# Editing a minibinder against a Gordonia HTH cro/C1-type protein

The target is an HTH cro/C1-type domain-containing protein from Gordonia.

Target sequence: MVVSTHPRAPIEYVAAGVWPEAALRDDAPIQVQAAQLFARNLRAALDAEGIGLRTLATRVGVNHATISRALAGLRFCDAATLARLEAGLDTALWPTYETTIGYRTPTN

Starting binder sequence: DDDDDDYYLGLFDGDIDYLFFLLKKKDIEKIKKLIEKLKKYLKKKGIKNVYFSLIKDKDDEDYVEVSFLMDKKVFKKYKKDIEKIIEKNQ

In silico complex, binder last:
Amino acid sequence: MVVSTHPRAPIEYVAAGVWPEAALRDDAPIQVQAAQLFARNLRAALDAEGIGLRTLATRVGVNHATISRALAGLRFCDAATLARLEAGLDTALWPTYETTIGYRTPTN
Amino acid sequence: DDDDDDYYLGLFDGDIDYLFFLLKKKDIEKIKKLIEKLKKYLKKKGIKNVYFSLIKDKDDEDYVEVSFLMDKKVFKKYKKDIEKIIEKNQ
């Protein structure tokens, strides 16, 4: 395997299964673990409010594909987009540092 | 006519990533079979680094979006075969 000099997308750290419910590889860095929690929280928030991605996109003024890629683990959600999503759903989506380290998959 | 647009969006960076969005039809069972056929084909070619996500959108309950990520050079090499599999199972 030829290793790229560019950062890997979050989904590339899935060990088995389908993102974002899947277990991550043991070498998944903290930002990928946070991105997984973000994706799960976003899906949960959408389910709780009973809306879909197009409704959210319209509400917050963000392109549907931008939300879809972040949810799918193809990109990291940038801070400006995150702020709009959280405001639009009136809930936190990105985990705090403490939340991330408390929920990450044990390495030992 | 909102049919079968495949679109390539967002090479993240560099040469190794492809984003492949399938905007698909109402028949979720056909989509699952398509994913399994793609997995089987890629496994026979020895391609391990292929990742799938499936997004249901409540605002488009008639459609399921399928994304997969694979090495850009691998995708270009097998693009026609992948497209044939998609076409035959739409």

All structures and binding effects described here are computational predictions, not laboratory measurements.

## 1. Leu54Ile and Phe68Met

Swap in Leu54Ile and Phe68Met and the binder ends up stronger in the prediction. On the binder's third strand, Leu54 only grazes target Arg43, whereas Ile54 rests against target Val18 and hydrogen-bonds to Arg43 through its backbone. Isoleucine's branched shape suits strands and may explain the gain, though the edits are not tested apart. Position 68 makes no lasting contact either way. Both edits carry forward.

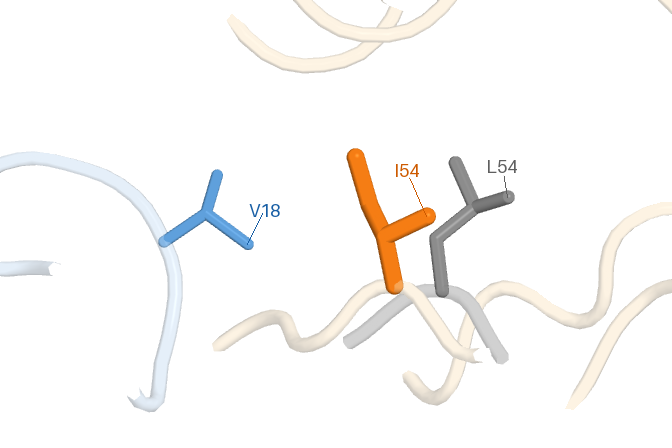
Leu54Ile beside target Val18, with the old side chain in gray, the new one in orange and target residues in blue. Here and below, any dashes link polar atoms that lie close in one sampled model; only those that persist from model to model count as bonds in the text.

## 2. Leu11His, Ile28Lys and Ser67Leu

The predicted effect of Leu11His, Ile28Lys and Ser67Leu on binding is negative. His11 reaches target Arg25 and Leu67 meets target Leu74, while position 28 stays off the interface. However, the binder shifts, and its Phe52 loses backbone hydrogen bonding with target Trp19. That strand-like pairing may be worth more than the new contacts. The edits are dropped.

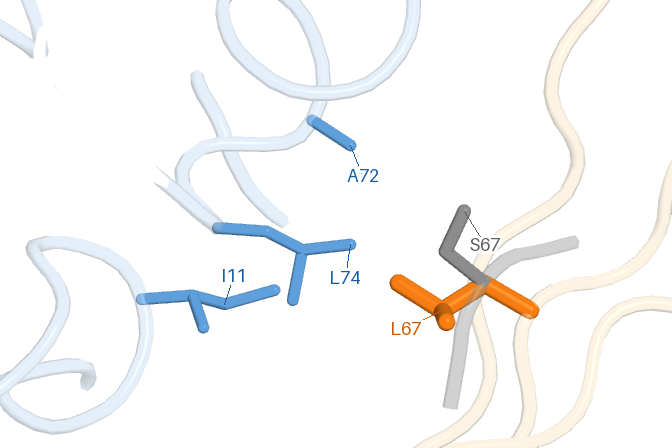
Ser67Leu with target Ile11, Ala72 and Leu74.

## 3. Asp13Glu, Leu19Ala and Lys39Leu

Built from the best design so far, the Asp13Glu, Leu19Ala, Lys39Leu mutant is predicted to be the stronger binder. None of the new side chains holds onto the target, and Lys39's faint contact with target Gly17 disappears. Elsewhere, binder Ser53 gains a hydrogen bond to the backbone of target Trp19, so the benefit may be indirect. All three edits stay.

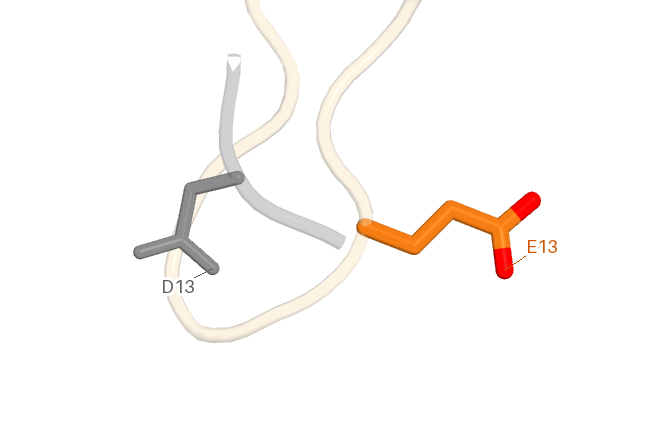
Asp13Glu, with the old binder overlaid on the new pose and no target residue close enough to draw.

## 4. Tyr18Val and Ser53Ile

With Tyr18Val and Ser53Ile, predicted engagement of the target wanes sharply. The mutant has no reliable docked position, so only the old contacts can guide us. Binder Tyr18 hydrogen-bonds to target Arg69 and lies against Leu74, while Ser53 fits against target Trp19 and Ala72. Valine lacks tyrosine's reach, and isoleucine adds bulk while removing serine's hydroxyl. Either could be responsible, and neither is kept.

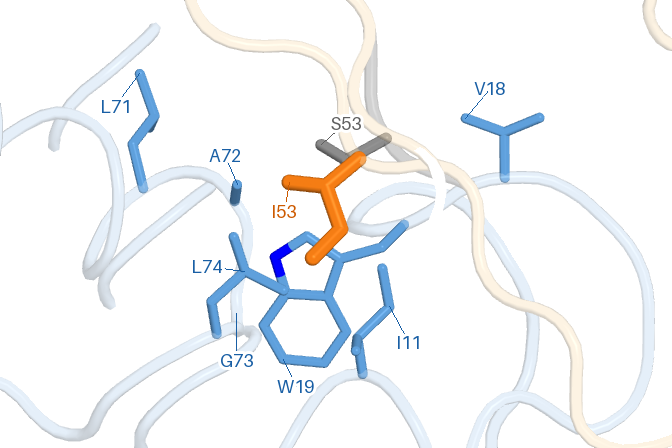
Ser53Ile overlaid on the earlier pose, near target Val18, Trp19 and Ala72.

## 5. Asp15Ser, Ile16Val and Phe52Glu

Introduce Asp15Ser, Ile16Val and Phe52Glu and the modelled binding ends up far weaker. Ser15 gives up a salt bridge to target Arg75, and position 16 trades a glancing contact with Arg75 for one with target His6. Glu52 preserves the backbone pairing with target Trp19 but places a charge against nonpolar Val18, a plausible penalty. Binder Ser53 also loses its hydrogen bond to Trp19. The set is discarded.

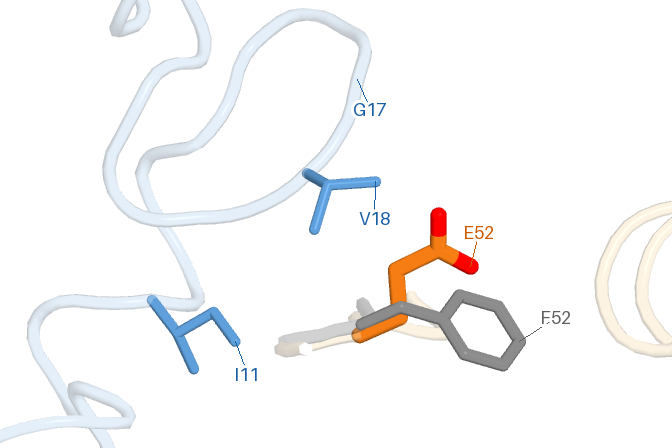
Phe52Glu with target Ile11, Gly17 and Val18.

## 6. Leu69Val

The computed effect of Leu69Val on binding is positive. On the binder's fourth strand, Leu69 touches target Ile11, Glu12 and Leu74, while Val69 keeps only Ile11. The hydrogen bond from binder Ser53 to target Trp19 also disappears, so the contacts do not explain the improvement. Perhaps a smaller, strand-favoring side chain simply fits more comfortably. Val69 carries forward.

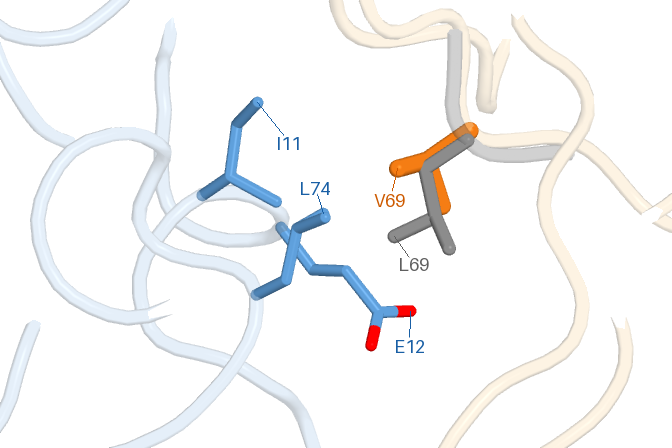
Leu69Val with target Ile11, Glu12 and Leu74.

## 7. Phe12Leu and Asp59Val

The Phe12Leu, Asp59Val mutant is predicted to bind much more weakly than the best design so far, and no convincing complex emerges. Binder Phe12 had rested on target Arg69. Asp59, in a binder loop, had hydrogen-bonded to the backbone of target Gly52, Arg54 and Thr55, and to the Thr55 side chain. Valine's side chain cannot form hydrogen bonds, making it the likelier culprit, though Leu12 may contribute. Both are dropped.

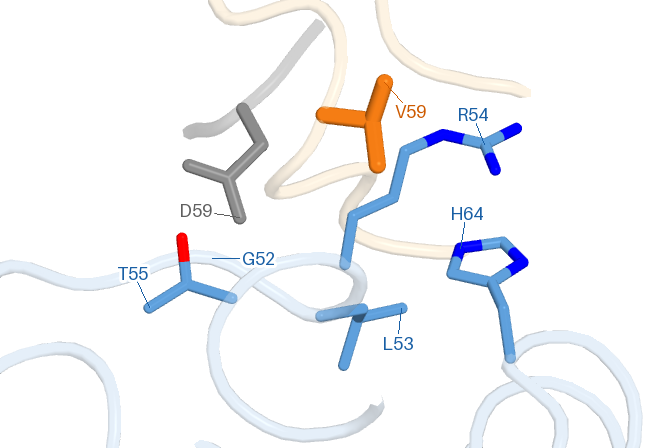
Asp59Val overlaid on the earlier pose, near target Gly52, Arg54 and Thr55.

## 8. Ile16Arg, Ser53Val and Asp57Leu

Modelled engagement falls steeply with Ile16Arg, Ser53Val and Asp57Leu, leaving the binder's placement uncertain. Arginine brings a charge to where Ile16 lay against target Ala9 and Leu74. Valine may crowd Ser53's spot beside target Trp19 and Ala72. Leucine removes the carboxylate of Asp57, which hydrogen-bonded to target His64 and the Leu53 backbone. These possible costs cannot be separated, and no edit survives.

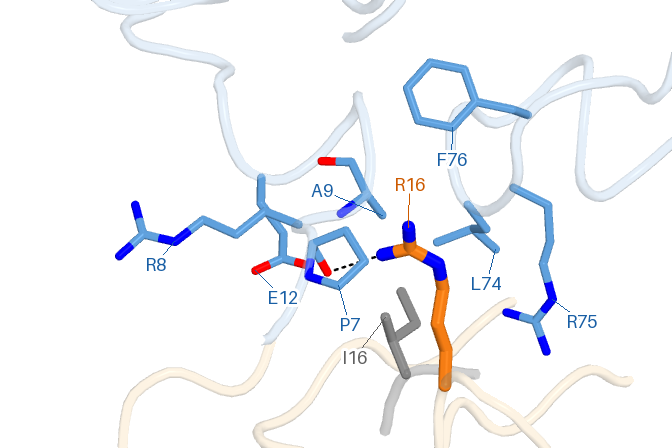
Ile16Arg with target Ala9, Glu12, Leu74 and Arg75.

## 9. Phe52Asn and Ile55Val

Put in Phe52Asn and Ile55Val and the binder is expected to be far weaker. Asn52 still pairs with the backbone of target Trp19, and Val55 keeps target Ala72 while exchanging Ser68 for Leu71. Binder Ile35, however, loses touch with target Val18. The phenylalanine ring may help organize that nonpolar region, although the shorter side chain at 55 could also matter. Neither edit stays.

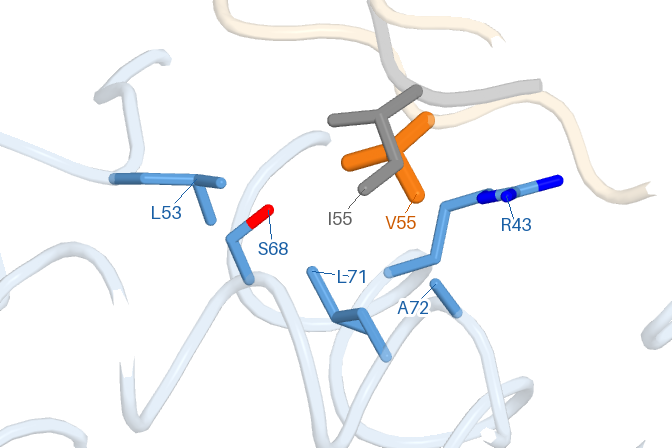
Ile55Val with target Ser68, Leu71 and Ala72.

## 10. Phe12His, Ser53Met and Lys58Gln

The predicted effect of Phe12His, Ser53Met and Lys58Gln is strongly negative, with no dependable binding arrangement. The edits alter residues that touched target Arg69 (Phe12), Trp19 and Ala72 (Ser53), and Gly50 and Ile51 (Lys58). Every larger replacement for Ser53 has now appeared in a much poorer mutant, which suggests limited room, but each came with other edits. All three are set aside.

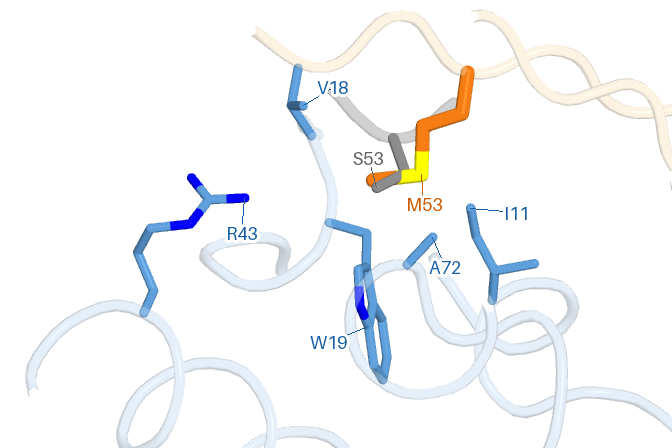
Ser53Met with target Val18, Trp19 and Ala72.

## 11. Asp27Phe, Ser67Leu and Met70Ile

Made from the best design so far, the Asp27Phe, Ser67Leu, Met70Ile mutant is the stronger binder by prediction. Ser67 only skims target Ala72 and Leu74, whereas Leu67 settles against Leu74, a sensible nonpolar match. Positions 27 and 70 stay off the interface. Binder Ser53 regains its hydrogen bond to target Trp19, while Asp57 loses its bond to target His64. Ser67Leu also appeared in the weaker mutant 2, so its companions or the background evidently matter. All three edits carry forward.

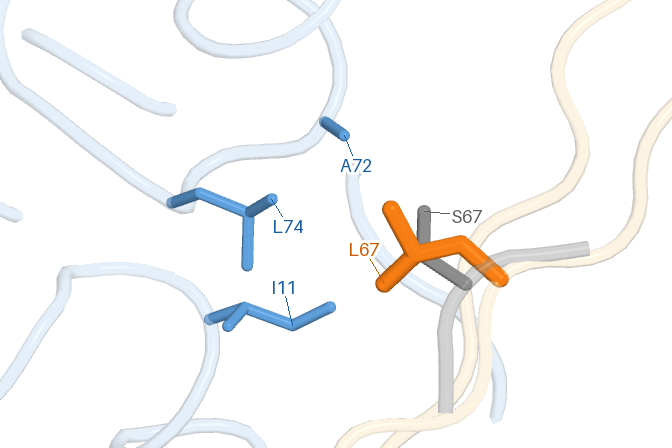
Ser67Leu beside target Ile11, Ala72 and Leu74.

## 12. Tyr18Leu, Ile35Ser and Tyr51Asp

Under Tyr18Leu, Ile35Ser and Tyr51Asp, computed engagement drops heavily and the docking becomes unreliable. Tyr18 had covered target Leu74, Ile35 had covered target Val18, and Tyr51 had lain across target Ile11 and Glu12. Each replacement offers less nonpolar surface, and Asp51 may also repel Glu12. The blame cannot be divided, and the edits are dropped.

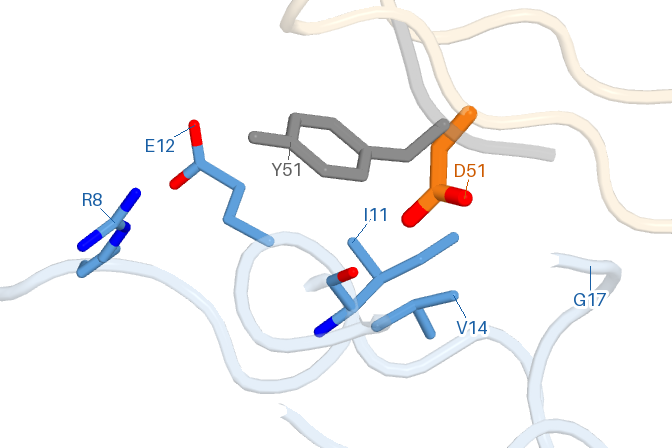
Tyr51Asp overlaid on the earlier pose, near target Arg8, Ile11 and Glu12.

## 13. Leu9Lys, Leu39Lys and Ile47Val

Swap in Leu9Lys, Leu39Lys and Ile47Val and the predicted binding ends up weaker. The restored Lys39, on the binder's first helix, actually adds a hydrogen bond to the backbone of target Gly17. Positions 9 and 47 have no stable target contact before or after. The contacts do not account for the decline, which might arise within the binder's own fold. None is kept.

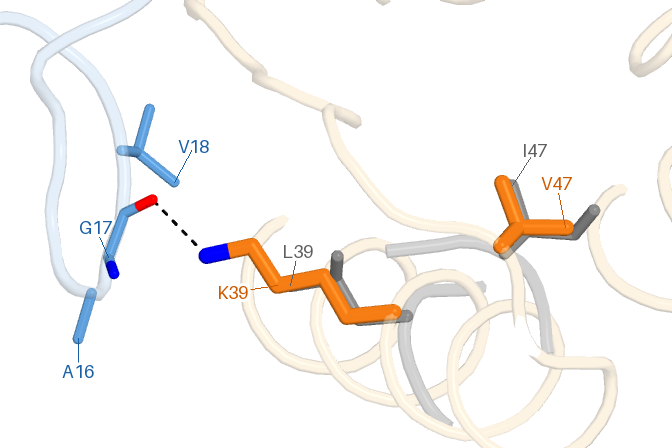
Leu39Lys and Ile47Val with target Ala16, Gly17 and Val18.

## 14. Asp5Asn and Glu83Leu

The modelled effect of Asp5Asn and Glu83Leu is roughly neutral. Both remove a negative charge, one near the binder's N-terminus and one in its second helix. Neither position engages the target before or after, which fits the result. The best design so far stands.

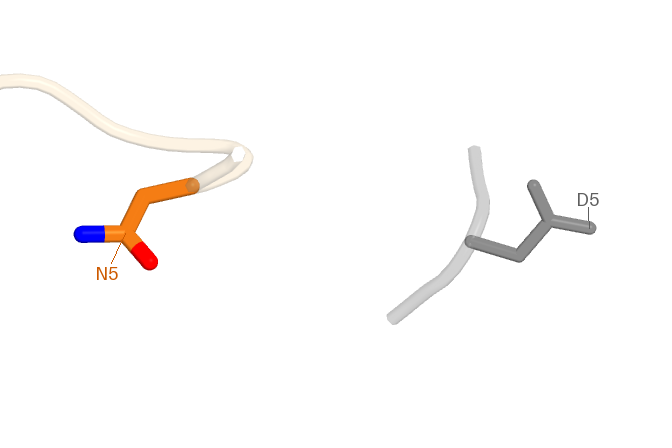
Asp5Asn, with the old binder overlaid on the new pose and no target residue within drawing range.

## 15. Phe52Ile, Ile55Asn and Asp57Ser

The Phe52Ile, Ile55Asn, Asp57Ser mutant is predicted to be by far the weaker binder, without a trustworthy docked position. Previously, Phe52 paired with the backbone of target Trp19, Ile55 rested on target Ala72, and Asp57 hydrogen-bonded to the backbone of target Leu53. Losing a ring, a nonpolar contact and a carboxylate along one stretch could undermine the whole binding edge. The edits are discarded.

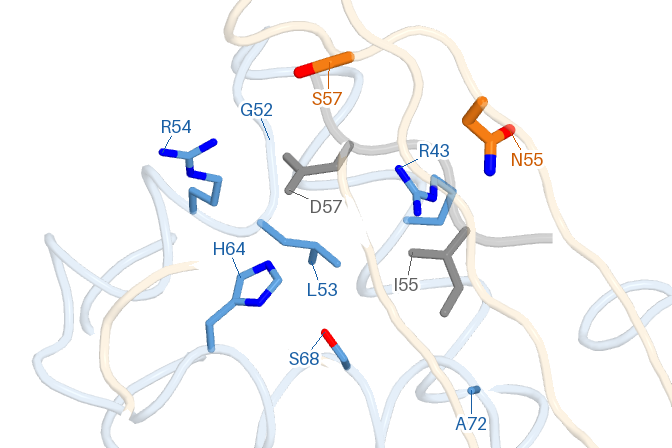
Asp57Ser and Ile55Asn overlaid on the earlier pose, near target Gly52, Leu53 and Ala72.

## 16. Asp15Ser

With Asp15Ser alone, predicted engagement persists essentially unchanged. This binder loop position loses its salt bridge to target Arg75 and finds no new partner. Salt bridges can add little when water competes for both charges, which may apply here. The result suggests that the other edits in mutant 5 caused its decline, though the background has since changed. Asp15 remains.

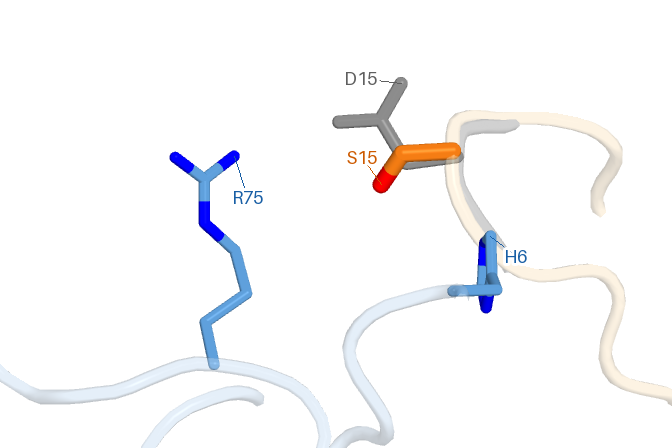
Asp15Ser with target His6 and Arg75.

## 17. Phe52Tyr and Asp71Leu

Introduce Phe52Tyr and Asp71Leu and the binder ends up much weaker in the model, with no credible complex. Phe52 had paired with target Trp19 through its backbone, while Asp71 had no lasting target contact. Tyrosine keeps the ring, so its added hydroxyl may be poorly accommodated, or Leu71 may disturb a binder loop. Both edits are dropped.

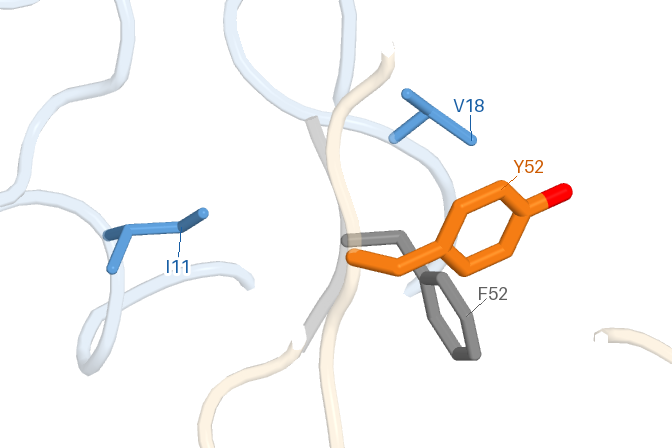
Phe52Tyr with target Ile11 and Val18.

## 18. Lys37Glu and Asp62Glu

The predicted effect of Lys37Glu and Asp62Glu on binding is positive. Neither position, one in the binder's first helix and one in a loop, holds the target before or after. The added negative charge might complement the target's arginines at a distance, but the contacts offer no explanation. Both edits are kept.

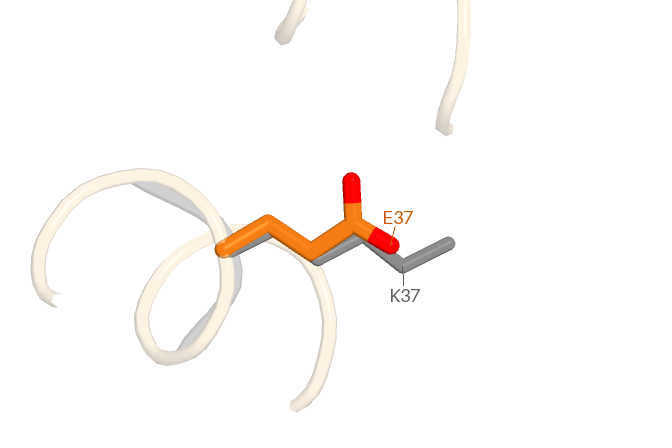
Lys37Glu, with no target residue close enough to draw.

## What the target wants from a binder

Mutant 18 is the best design overall. It accumulates the edits of mutants 1, 3, 6, 11 and 18, has a confidently modelled interface, and is predicted to bind far better than the start.

Final binder sequence: DDDDDDYYLGLFEGDIDYAFFLLKKKFIEKIKKLIEELLKYLKKKGIKNVYFSIIKDKDDEEYVEVLMVIDKKVFKKYKKDIEKIIEKNQ

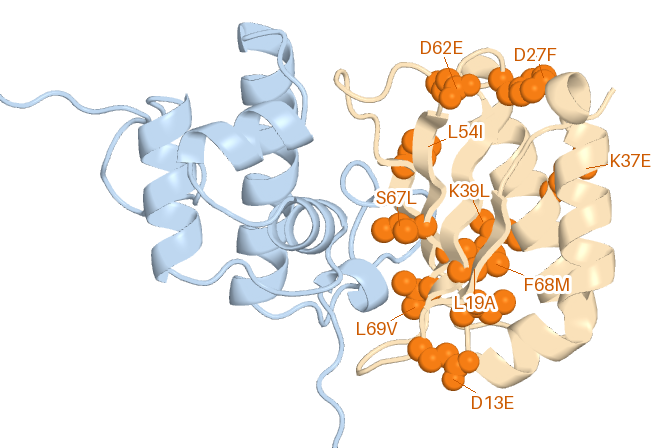
The final complex, with the target in pale blue, the binder in pale orange and side chains that differ from the start as orange spheres.

The predictions favor a binder strand that pairs with the backbone of target Trp19. Along it, they favor Tyr51 against target Arg8, Ile11 and Glu12, phenylalanine at 52, a small serine at 53 beside target Trp19 and Ala72, and isoleucines at 54 and 55 against target Val18 and Ala72 respectively.

The following loop appears to need polar side chains. Binder Asp57 and Asp59 hydrogen-bond along target Leu53 to Thr55, and Lys58 reaches the backbone of target Gly50. Nonpolar surfaces complete the interface: binder Ile16, Tyr18 and Leu67 cover target Leu74, Ile35 covers target Val18, and a compact Val69 meets target Ile11.

The predictions argue against enlarging binder Ser53, replacing Phe12, Tyr18 or Phe52, removing the aspartates at 57 and 59, or putting polar groups on the nonpolar contacts. These cautions all come from combined edits, so they remain inferences. The Asp15 salt bridge appears dispensable, and an extra contact does not by itself ensure better predicted binding.